Scientist: What are we designing against, and where does the starting binder sit? These are the two sequences.

Target, dUTP diphosphatase from Clostridium: MIKVKLINKNAKLPQRGREGDAGLDLYTCKTITIKSHETTAIPTGVCVELPYGMEAQIRPRSGISLNGFEDNYVRVILGTIDCNYRGEINIITYNQEDKDVTVPKGTKLAQMIINNINMESLTLVDELSKTERGLCGFGSSGTK
Starting binder, a minibinder of 80 residues: GPGGRLSEENKLAFYLAADADDEEAMHRVLAENLSSRNAARFARYVANLARDSGQKETQEIAERLHRLFEERDREERRRQ

Folding the sequences together gives this model.
Amino acid sequence: MIKVKLINKNAKLPQRGREGDAGLDLYTCKTITIKSHETTAIPTGVCVELPYGMEAQIRPRSGISLNGFEDNYVRVILGTIDCNYRGEINIITYNQEDKDVTVPKGTKLAQMIINNINMESLTLVDELSKTERGLCGFGSSGTK
Amino acid sequence: GPGGRLSEENKLAFYLAADADDEEAMHRVLAENLSSRNAARFARYVANLARDSGQKETQEIAERLHRLFEERDREERRRQ
Repeated sequence: MIKVKLINKNAKLPQRGREGDAGLDLYTCKTITIKSHETTAIPTGVCVELPYGMEAQIRPRSGISLNGFEDNYVRVILGTIDCNYRGEINIITYNQEDKDVTVPKGTKLAQMIINNINMESLTLVDELSKTERGLCGFGSSGTK
Repeated sequence: GPGGRLSEENKLAFYLAADADDEEAMHRVLAENLSSRNAARFARYVANLARDSGQKETQEIAERLHRLFEERDREERRRQ
């Protein structure tokens, strides 16, 4: 169970638009103008409590990436939410246009994907085990 | 897109008015800057945005504006 806190009245609970969607829809909670060629953190009003060994990724929506927002190319930059982060989730957004772009509150600008991550420690070794692929003589650099 | 004729300055003015539930200011921005047809189209777009995000008050205002500008557009075409 992922605990979610909404910290203002304009925030909307992230949820999947369709069953089986990988991401939870993430809405802006404030009208923001992004100046030409600047990157801005756009607030969502959403905070999450992730269990140890989990992360959340804030990712672009493919429709926004392909077509822009209202025909303006604003680019969501992937963000990572660590399991011990309790702060407001922001959508980091770069304005690619030569003009300022206004993103109104309530815009479904991004998605949040929750993942399990491997927490294994790294161990330094001198050699790695051999595999059939790694034993192709002089390997991937050779005769092909 | 649906807002493509408003300048970004006028979009900001419109959305700040919407944030304040100021229907008269929202109406003024559309009436002063768009044809009745384009104002109706933009109002419908805003109504859909507000519905999707759960902004009930903005949705209702935008729907009223949509109907207003649709009727004005019909009147203007009838006179021509």

Colleague: The target is an enzyme that breaks down dUTP, which helps keep uracil out of DNA. Every effect we discuss rests on how a structure prediction model scores the interface, so structures and outcomes alike are computed, not measured. Whether any of these designs really binds is unknown.

In the modelled complex, the binder lays helix 1 and helix 3 against the target. On helix 1, Glu8 hydrogen-bonds to the target's Asn72 and to the backbone of its Thr102, and packs against its Lys99. Lys11 forms a salt bridge with the target's Glu70, Leu12 rests on Thr102, Tyr15 reaches Glu70 and Pro104, and Asp19 pairs with Lys105 and hydrogen-bonds to Thr31. On helix 3, Tyr45 meets Glu70, Leu49 covers Pro104, Asp52 pairs with Lys108, and Ser53 touches Tyr27 and Gly106. Just beyond that helix, Gln55 holds the backbone of Lys105.

Scientist: Start with Leu16Met on helix 1 plus Tyr45His on helix 3. What happens?

Colleague: The pair is predicted to be harmless, leaving predicted affinity about where it was, so the starting design remains the current lead. Residue 16 has no steady target contact before or after. Tyr45 loses its hydrogen bond and packing on the target's Glu70, and His45 finds no steady replacement. The contacts alone don't explain why that loss costs nothing.

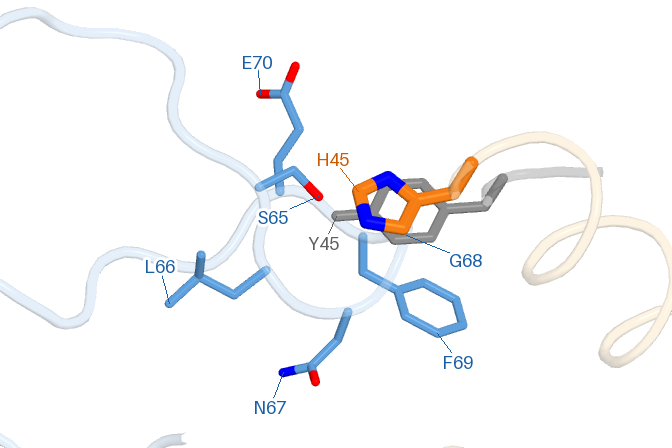
Tyr45His in close-up, with the old side chain gray, the new one orange and target residues, including Phe69 and Glu70, blue. These views use one predicted model apiece and draw its polar contacts as dashes; the description keeps to bonds found in a majority of the models.

Scientist: And Tyr45Ile with Ser53Met, both on helix 3?

Colleague: Predicted affinity decreases sharply, and the lead stays put. The model no longer settles on a reliable binding pose, so the new contacts can't be read. Ile45 cannot make the side-chain hydrogen bond that Tyr45 made to the target's Glu70, and Met53 is much bulkier than the serine that sat against Tyr27 and Gly106. Either could plausibly hurt; the pair doesn't say which does.

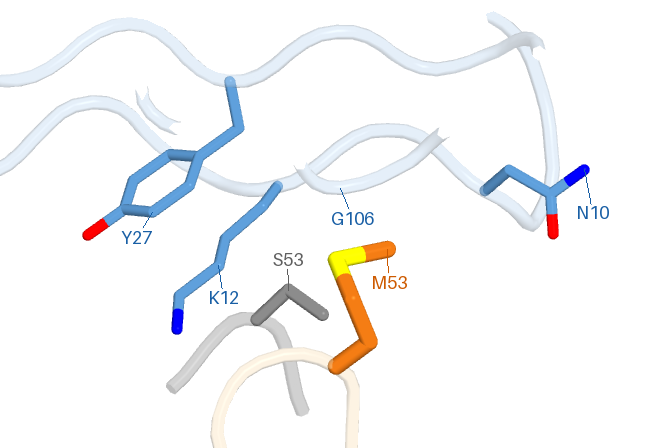
Ser53Met in close-up, with the target's Asn10, Lys12, Tyr27 and Gly106.

Scientist: Next, Gly1Arg at the start of the chain, together with Asp52Trp on helix 3.

Colleague: This variant falls far behind in the prediction and is dropped. Gly1 had no steady contact, whereas Asp52 held a salt bridge with the target's Lys108. Tryptophan has no charge to offer that lysine, a likely part of the problem, though the binding pose is too uncertain to show it.

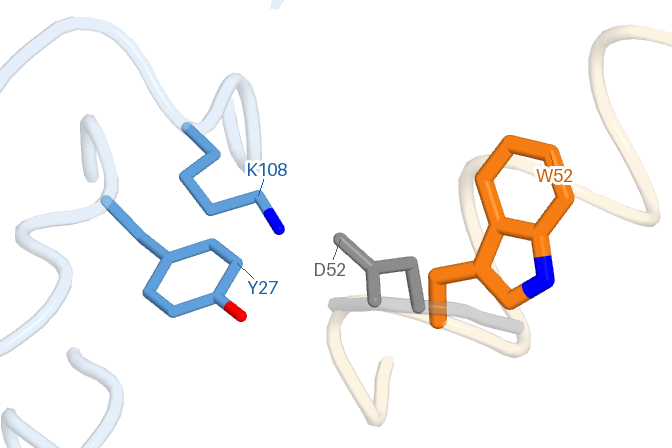
Asp52Trp in close-up, beside the target's Tyr27 and Lys108.

Scientist: What about Gly1Arg again, this time with Glu8Lys on helix 1?

Colleague: It is predicted to be very harmful, so the current lead is unchanged. Glu8 was hydrogen-bonded to the target's Asn72 and Thr102 backbone and packed on Lys99. Lysine reverses the charge and would bring a second positive group near Lys99, which probably works against it. With no dependable pose, Gly1Arg can't be cleared of blame.

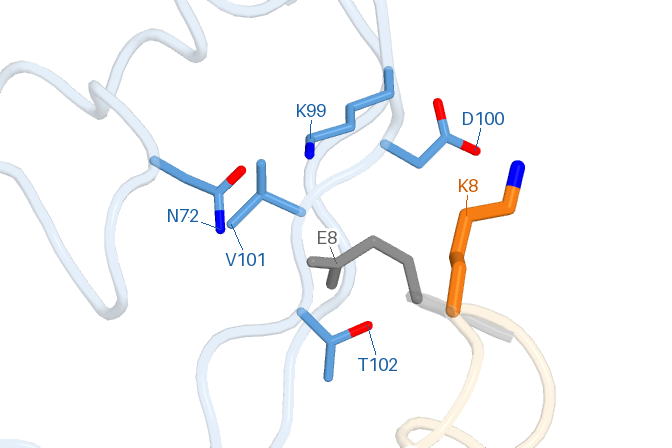
Glu8Lys in close-up, with the target's Asn72, Lys99 and Thr102 among the residues drawn.

Scientist: Then a single mutation, Leu12Tyr, in the middle of the helix 1 contact?

Colleague: The modelled interaction gets weaker, and Leu12 is kept. That leucine packs on the target's Thr102. Tyrosine is larger and carries a polar hydroxyl, so it may not fit the same space, but its contacts can't be trusted in this model.

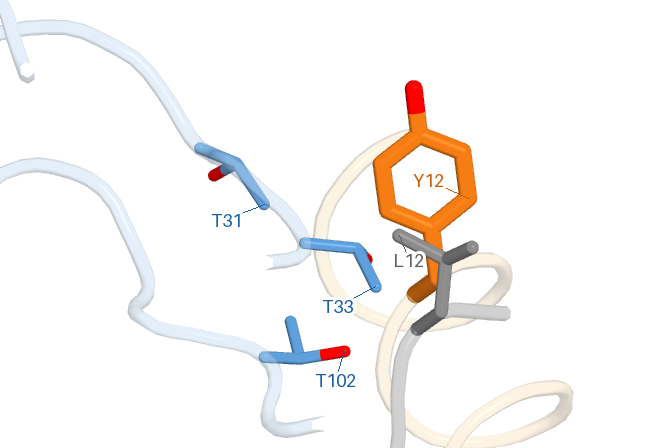
Leu12Tyr in close-up, near the target's Thr31, Thr33 and Thr102.

Scientist: Does Glu8Lys do any differently alongside Leu49Tyr on helix 3?

Colleague: No, this is a much poorer predicted binder, and the lead stands. Glu8 again gives up its negative charge, while Leu49, which packed on the target's Pro104, becomes a larger aromatic residue. The charge reversal is a reasonable suspect, since it also featured in the earlier failed pair, but Leu49Tyr isn't tested separately. The placement is again unreliable.

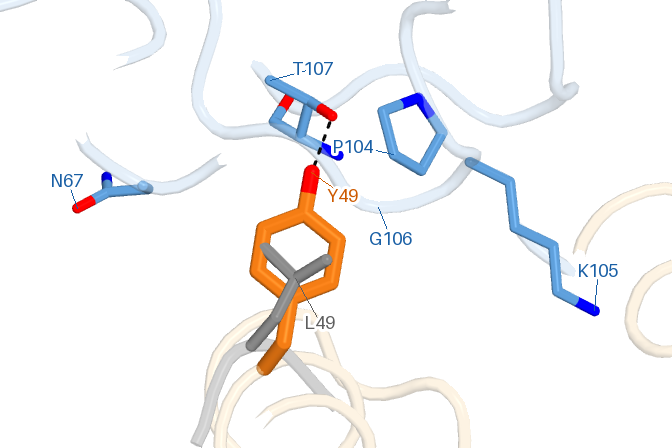
Leu49Tyr in close-up, with the target's Pro104, Lys105 and Gly106 among the residues drawn.

Scientist: Now Tyr15Asp and Leu16Tyr, neighbours on helix 1.

Colleague: Predicted affinity drops a long way, so neither mutation is carried forward. Tyr15 hydrogen-bonded to the target's Glu70 and packed on Pro104. Aspartate loses the ring and puts a negative charge near another one, which likely hurts. Residue 16 had no steady contact, and the uncertain pose doesn't reveal what Tyr16 does.

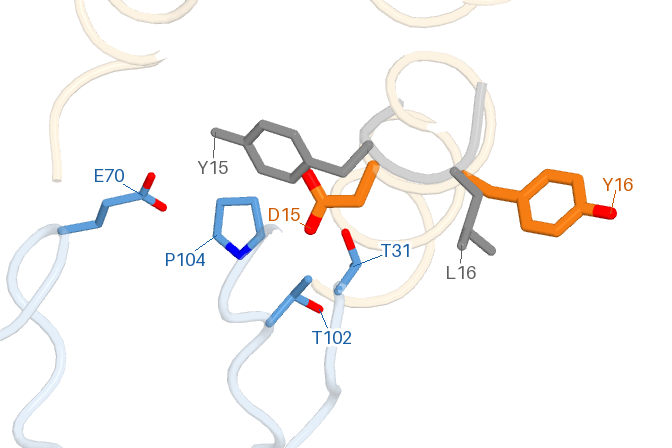
Tyr15Asp and Leu16Tyr laid onto the earlier design's pose, with the target's Thr31, Glu70, Thr102 and Pro104.

Scientist: Suppose residue 8 stays acidic: Glu8Asp, with Gln55Leu in the loop after helix 3?

Colleague: That comes out far behind in the prediction, and the current lead holds. Aspartate keeps the charge but is shorter, so it may not reach the target's Asn72 and Thr102 as Glu8 did. Leu55 cannot replace the side-chain hydrogen bond from Gln55 to the backbone of Lys105. The two losses can't be separated, and the model gives no firm pose.

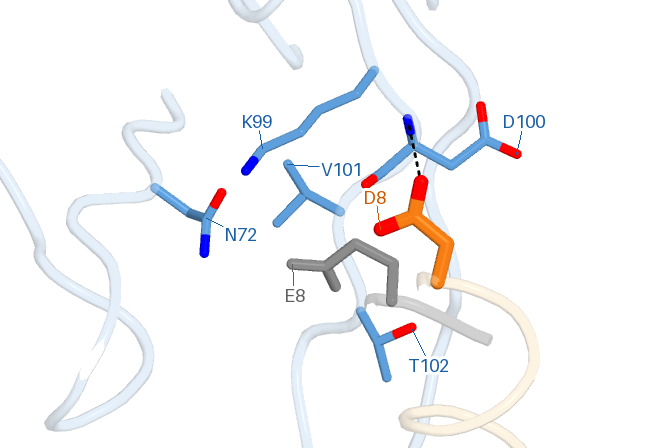
Glu8Asp in close-up, with the target's Asn72, Lys99 and Thr102 among the residues drawn.

Scientist: Tyr15Lys, on its own?

Colleague: It is predicted to be strongly harmful, and here nothing else changes, so the effect belongs to residue 15. Lysine could in principle attract the target's Glu70, but it has no aromatic ring to set against Pro104. That missing ring is the likelier explanation, although the variant's own pose is unclear. Tyr15 stays.

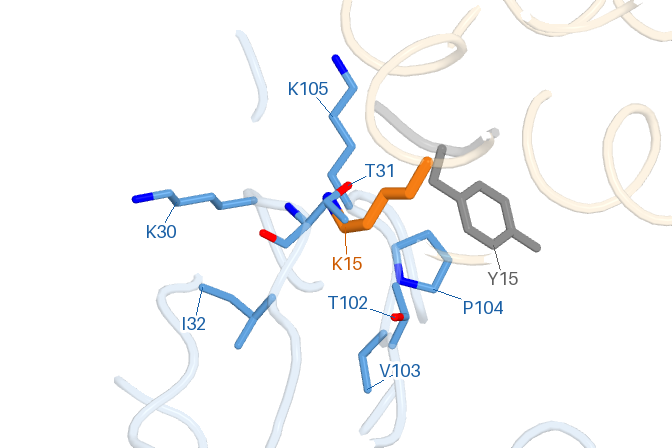
Tyr15Lys laid onto the earlier design's pose, with the target's Thr102, Pro104 and Lys105 among the residues drawn.

Scientist: Lys11Arg, also alone, keeps the positive charge. How does it do?

Colleague: The modelled interaction gets stronger, and Lys11Arg becomes part of the current lead. Lys11 had only its salt bridge with the target's Glu70. Arg11 keeps that, packs on Glu70 and adds a hydrogen bond to the backbone of Thr102, while the binder's Glu8 gains one to the Thr102 side chain. Arginine's larger, multi-pronged charged group probably suits this spot.

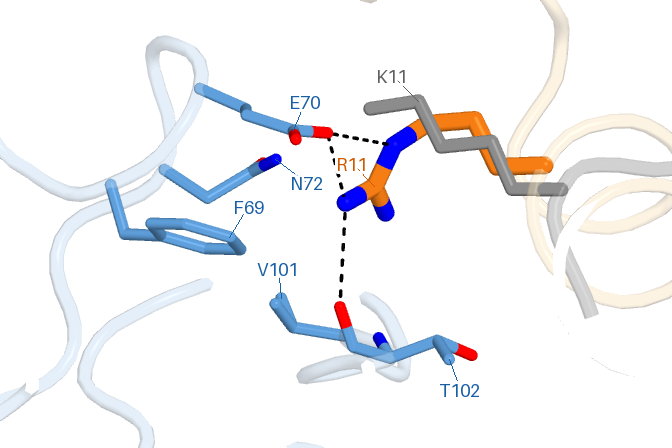
Lys11Arg in close-up, with the target's Glu70, Asn72 and Thr102 among the residues drawn.

Scientist: On that new lead, try Tyr45His again, now with Leu49Met.

Colleague: This is a better predicted binder, and both mutations are carried forward. His45 now keeps the hydrogen bond and packing on the target's Glu70 that Tyr45 had. Leu49 was only grazing Lys105 and Gly106 in this lead; Met49 packs on Phe69 instead, perhaps helped by its long, flexible, greasy side chain. Gly1 loses a backbone hydrogen bond to Asp71. The gain belongs to the pair, not to either mutation alone.

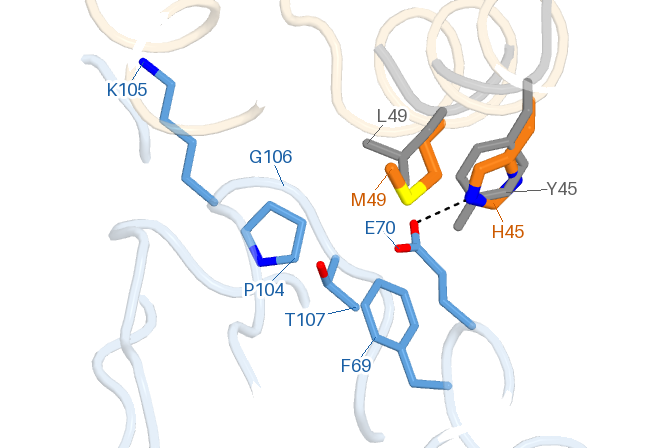
Tyr45His and Leu49Met in close-up, with the target's Phe69, Glu70 and Lys105 among the residues drawn.

Scientist: Does residue 8 need its charge? Take Glu8Gln by itself.

Colleague: Predicted affinity decreases, so Glu8 remains. Gln8 still packs on the target's Asp100 and Val101 and holds the Thr102 backbone, and it adds packing on Lys99. It loses the hydrogen bond to the Thr102 side chain, and nearby Arg11 and Leu12 lose their contacts with Thr102. The missing negative charge may be what unsettles this patch.

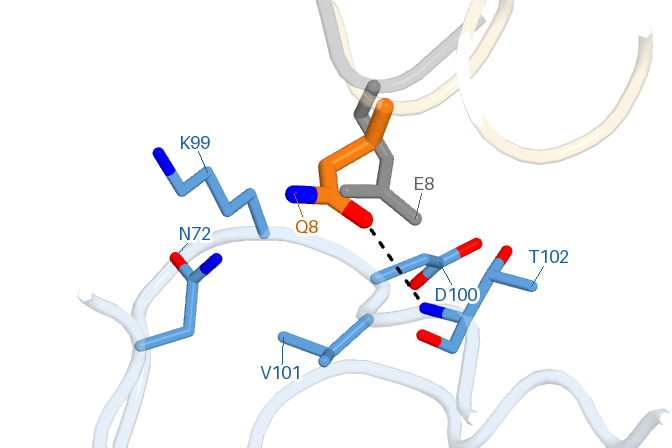
Glu8Gln in close-up, with the target's Lys99, Asp100 and Thr102 among the residues drawn.

Scientist: And Glu8Met combined with Gln55Glu?

Colleague: The modelled interaction gets much weaker, and the lead is unchanged. Met8 keeps only packing on the target's Asp100; without a polar end, it can't make the hydrogen bonds of Glu8. Arg11 and Leu12 again lose Thr102 contacts. Glu55 merely grazes Lys105, despite its opposite charge, where Gln55 held the backbone. Both sites lose contacts, so blame is shared.

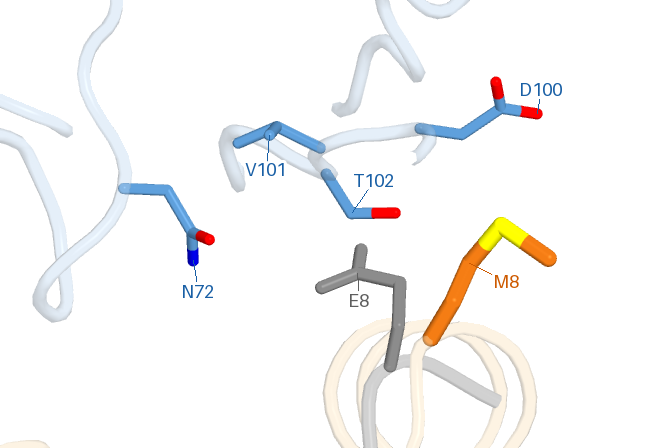
Glu8Met in close-up, with the target's Asn72, Asp100, Val101 and Thr102.

Scientist: Would arginines on helix 3 do better: His45Arg and Asn48Arg?

Colleague: They come out behind in the prediction, and His45 is retained. His45 had a hydrogen bond and packing on the target's Glu70; Arg45 has no steady contact, even though its charge is opposite. Residue 48 touches nothing steadily before or after. Losing the Glu70 contact is a plausible cause, but the pair leaves it unproven.

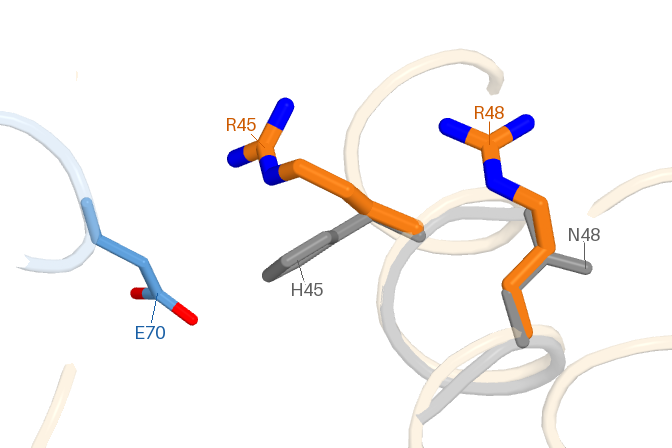
His45Arg and Asn48Arg in close-up, with the target's Glu70.

Scientist: Next, Asp52Glu on helix 3, with Thr58Val on helix 4.

Colleague: Predicted affinity increases, and both join the current lead. Glu52 keeps the salt bridge with the target's Lys108 and the packing on Tyr27, but loses two hydrogen bonds to Tyr27, one of them from the binder's backbone. Residue 58 has no steady target contact either way. So the contacts don't explain the gain, nor which mutation brings it.

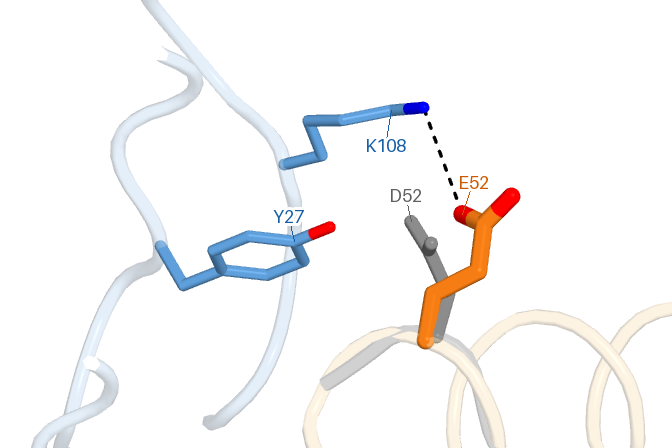
Asp52Glu in close-up, beside the target's Tyr27 and Lys108.

Scientist: Back to helix 1, with Tyr15Leu and Asp19Gln.

Colleague: The prediction turns sharply against this variant, so both original residues stay. Leu15 is greasy but lacks the ring and hydroxyl with which Tyr15 met the target's Pro104 and Glu70. Gln19 gives up the negative charge that Asp19 placed near Lys105. Either change could matter, and no trustworthy pose separates them.

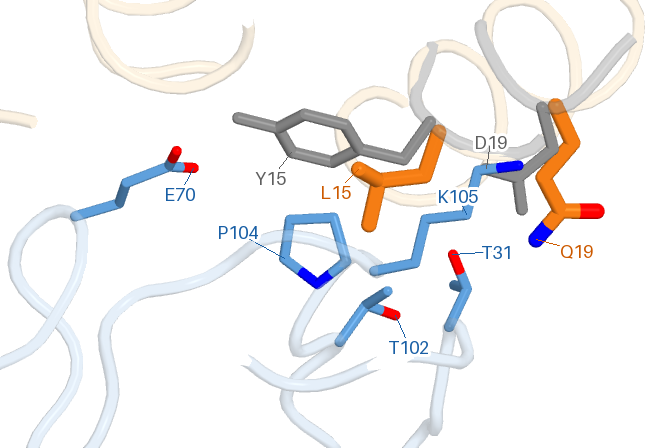
Tyr15Leu and Asp19Gln laid onto the earlier design's pose, with the target's Thr31, Glu70, Pro104 and Lys105 among the residues drawn.

Scientist: How about Ser53Ala with Gln55Arg?

Colleague: Predicted affinity is essentially unchanged, so the lead stays as it is. Ala53 is small like serine and keeps the packing on the target's Tyr27 and Gly106. Arg55 keeps the hydrogen bond to the Lys105 backbone and the packing there, but sits close to that lysine's like charge, which may offset any benefit.

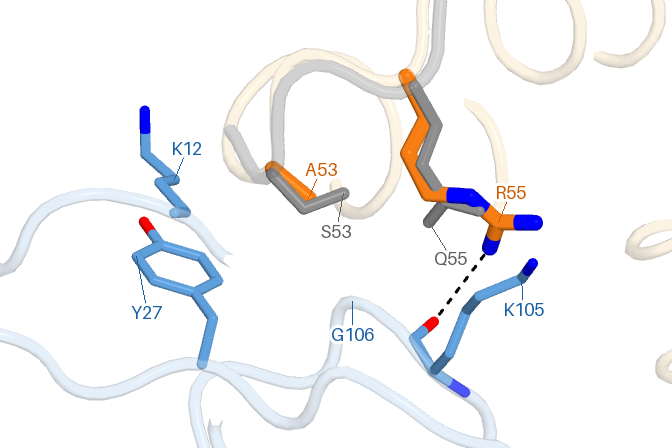
Ser53Ala and Gln55Arg in close-up, with the target's Lys12, Tyr27, Lys105 and Gly106.

Scientist: Which design is best overall?

Colleague: The one carrying Lys11Arg, Tyr45His, Leu49Met, Asp52Glu and Thr58Val. It is a far better predicted binder than the starting design, with a confidently modelled interface.

Best design: GPGGRLSEENRLAFYLAADADDEEAMHRVLAENLSSRNAARFARHVANMARESGQKEVQEIAERLHRLFEERDREERRRQ

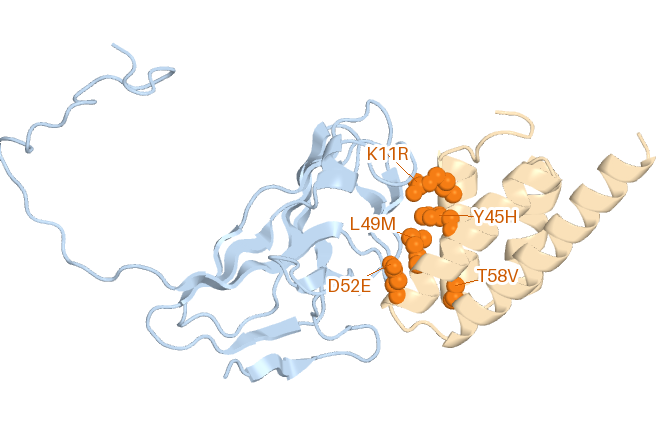
The whole final complex, target pale blue and binder pale orange, with the side chains that differ from the start as orange spheres.

Scientist: So what does this target want from a binder?

Colleague: The predictions favor a helix 1 that carries much of the interface. Residue 8 should stay glutamate: removing its charge alone is harmful, and the shorter, greasy or positive replacements all fail in company. Residue 11 favors arginine, facing the target's Glu70 and Thr102. Residue 12 favors leucine over tyrosine. Residue 15 should stay tyrosine, since lysine alone is very harmful and the pairs with aspartate or leucine fail too. Keeping Asp19 near Lys105 looks prudent, though it is only tested alongside a change at Tyr15.

On helix 3, histidine at 45 and methionine at 49 do well together, contacting Glu70 and Phe69. An acidic residue at 52 suits Lys108; glutamate appears in a winning pair, tryptophan in a losing one. Residue 53 tolerates small side chains, and the bulky methionine is doubtful. At 55, a side chain that can hold the Lys105 backbone, such as glutamine or arginine, looks safest.

What to avoid is losing the charge at residue 8 or the aromatic ring at 15, and assuming that opposite charge alone makes a contact: Arg45 finds no steady hold on Glu70.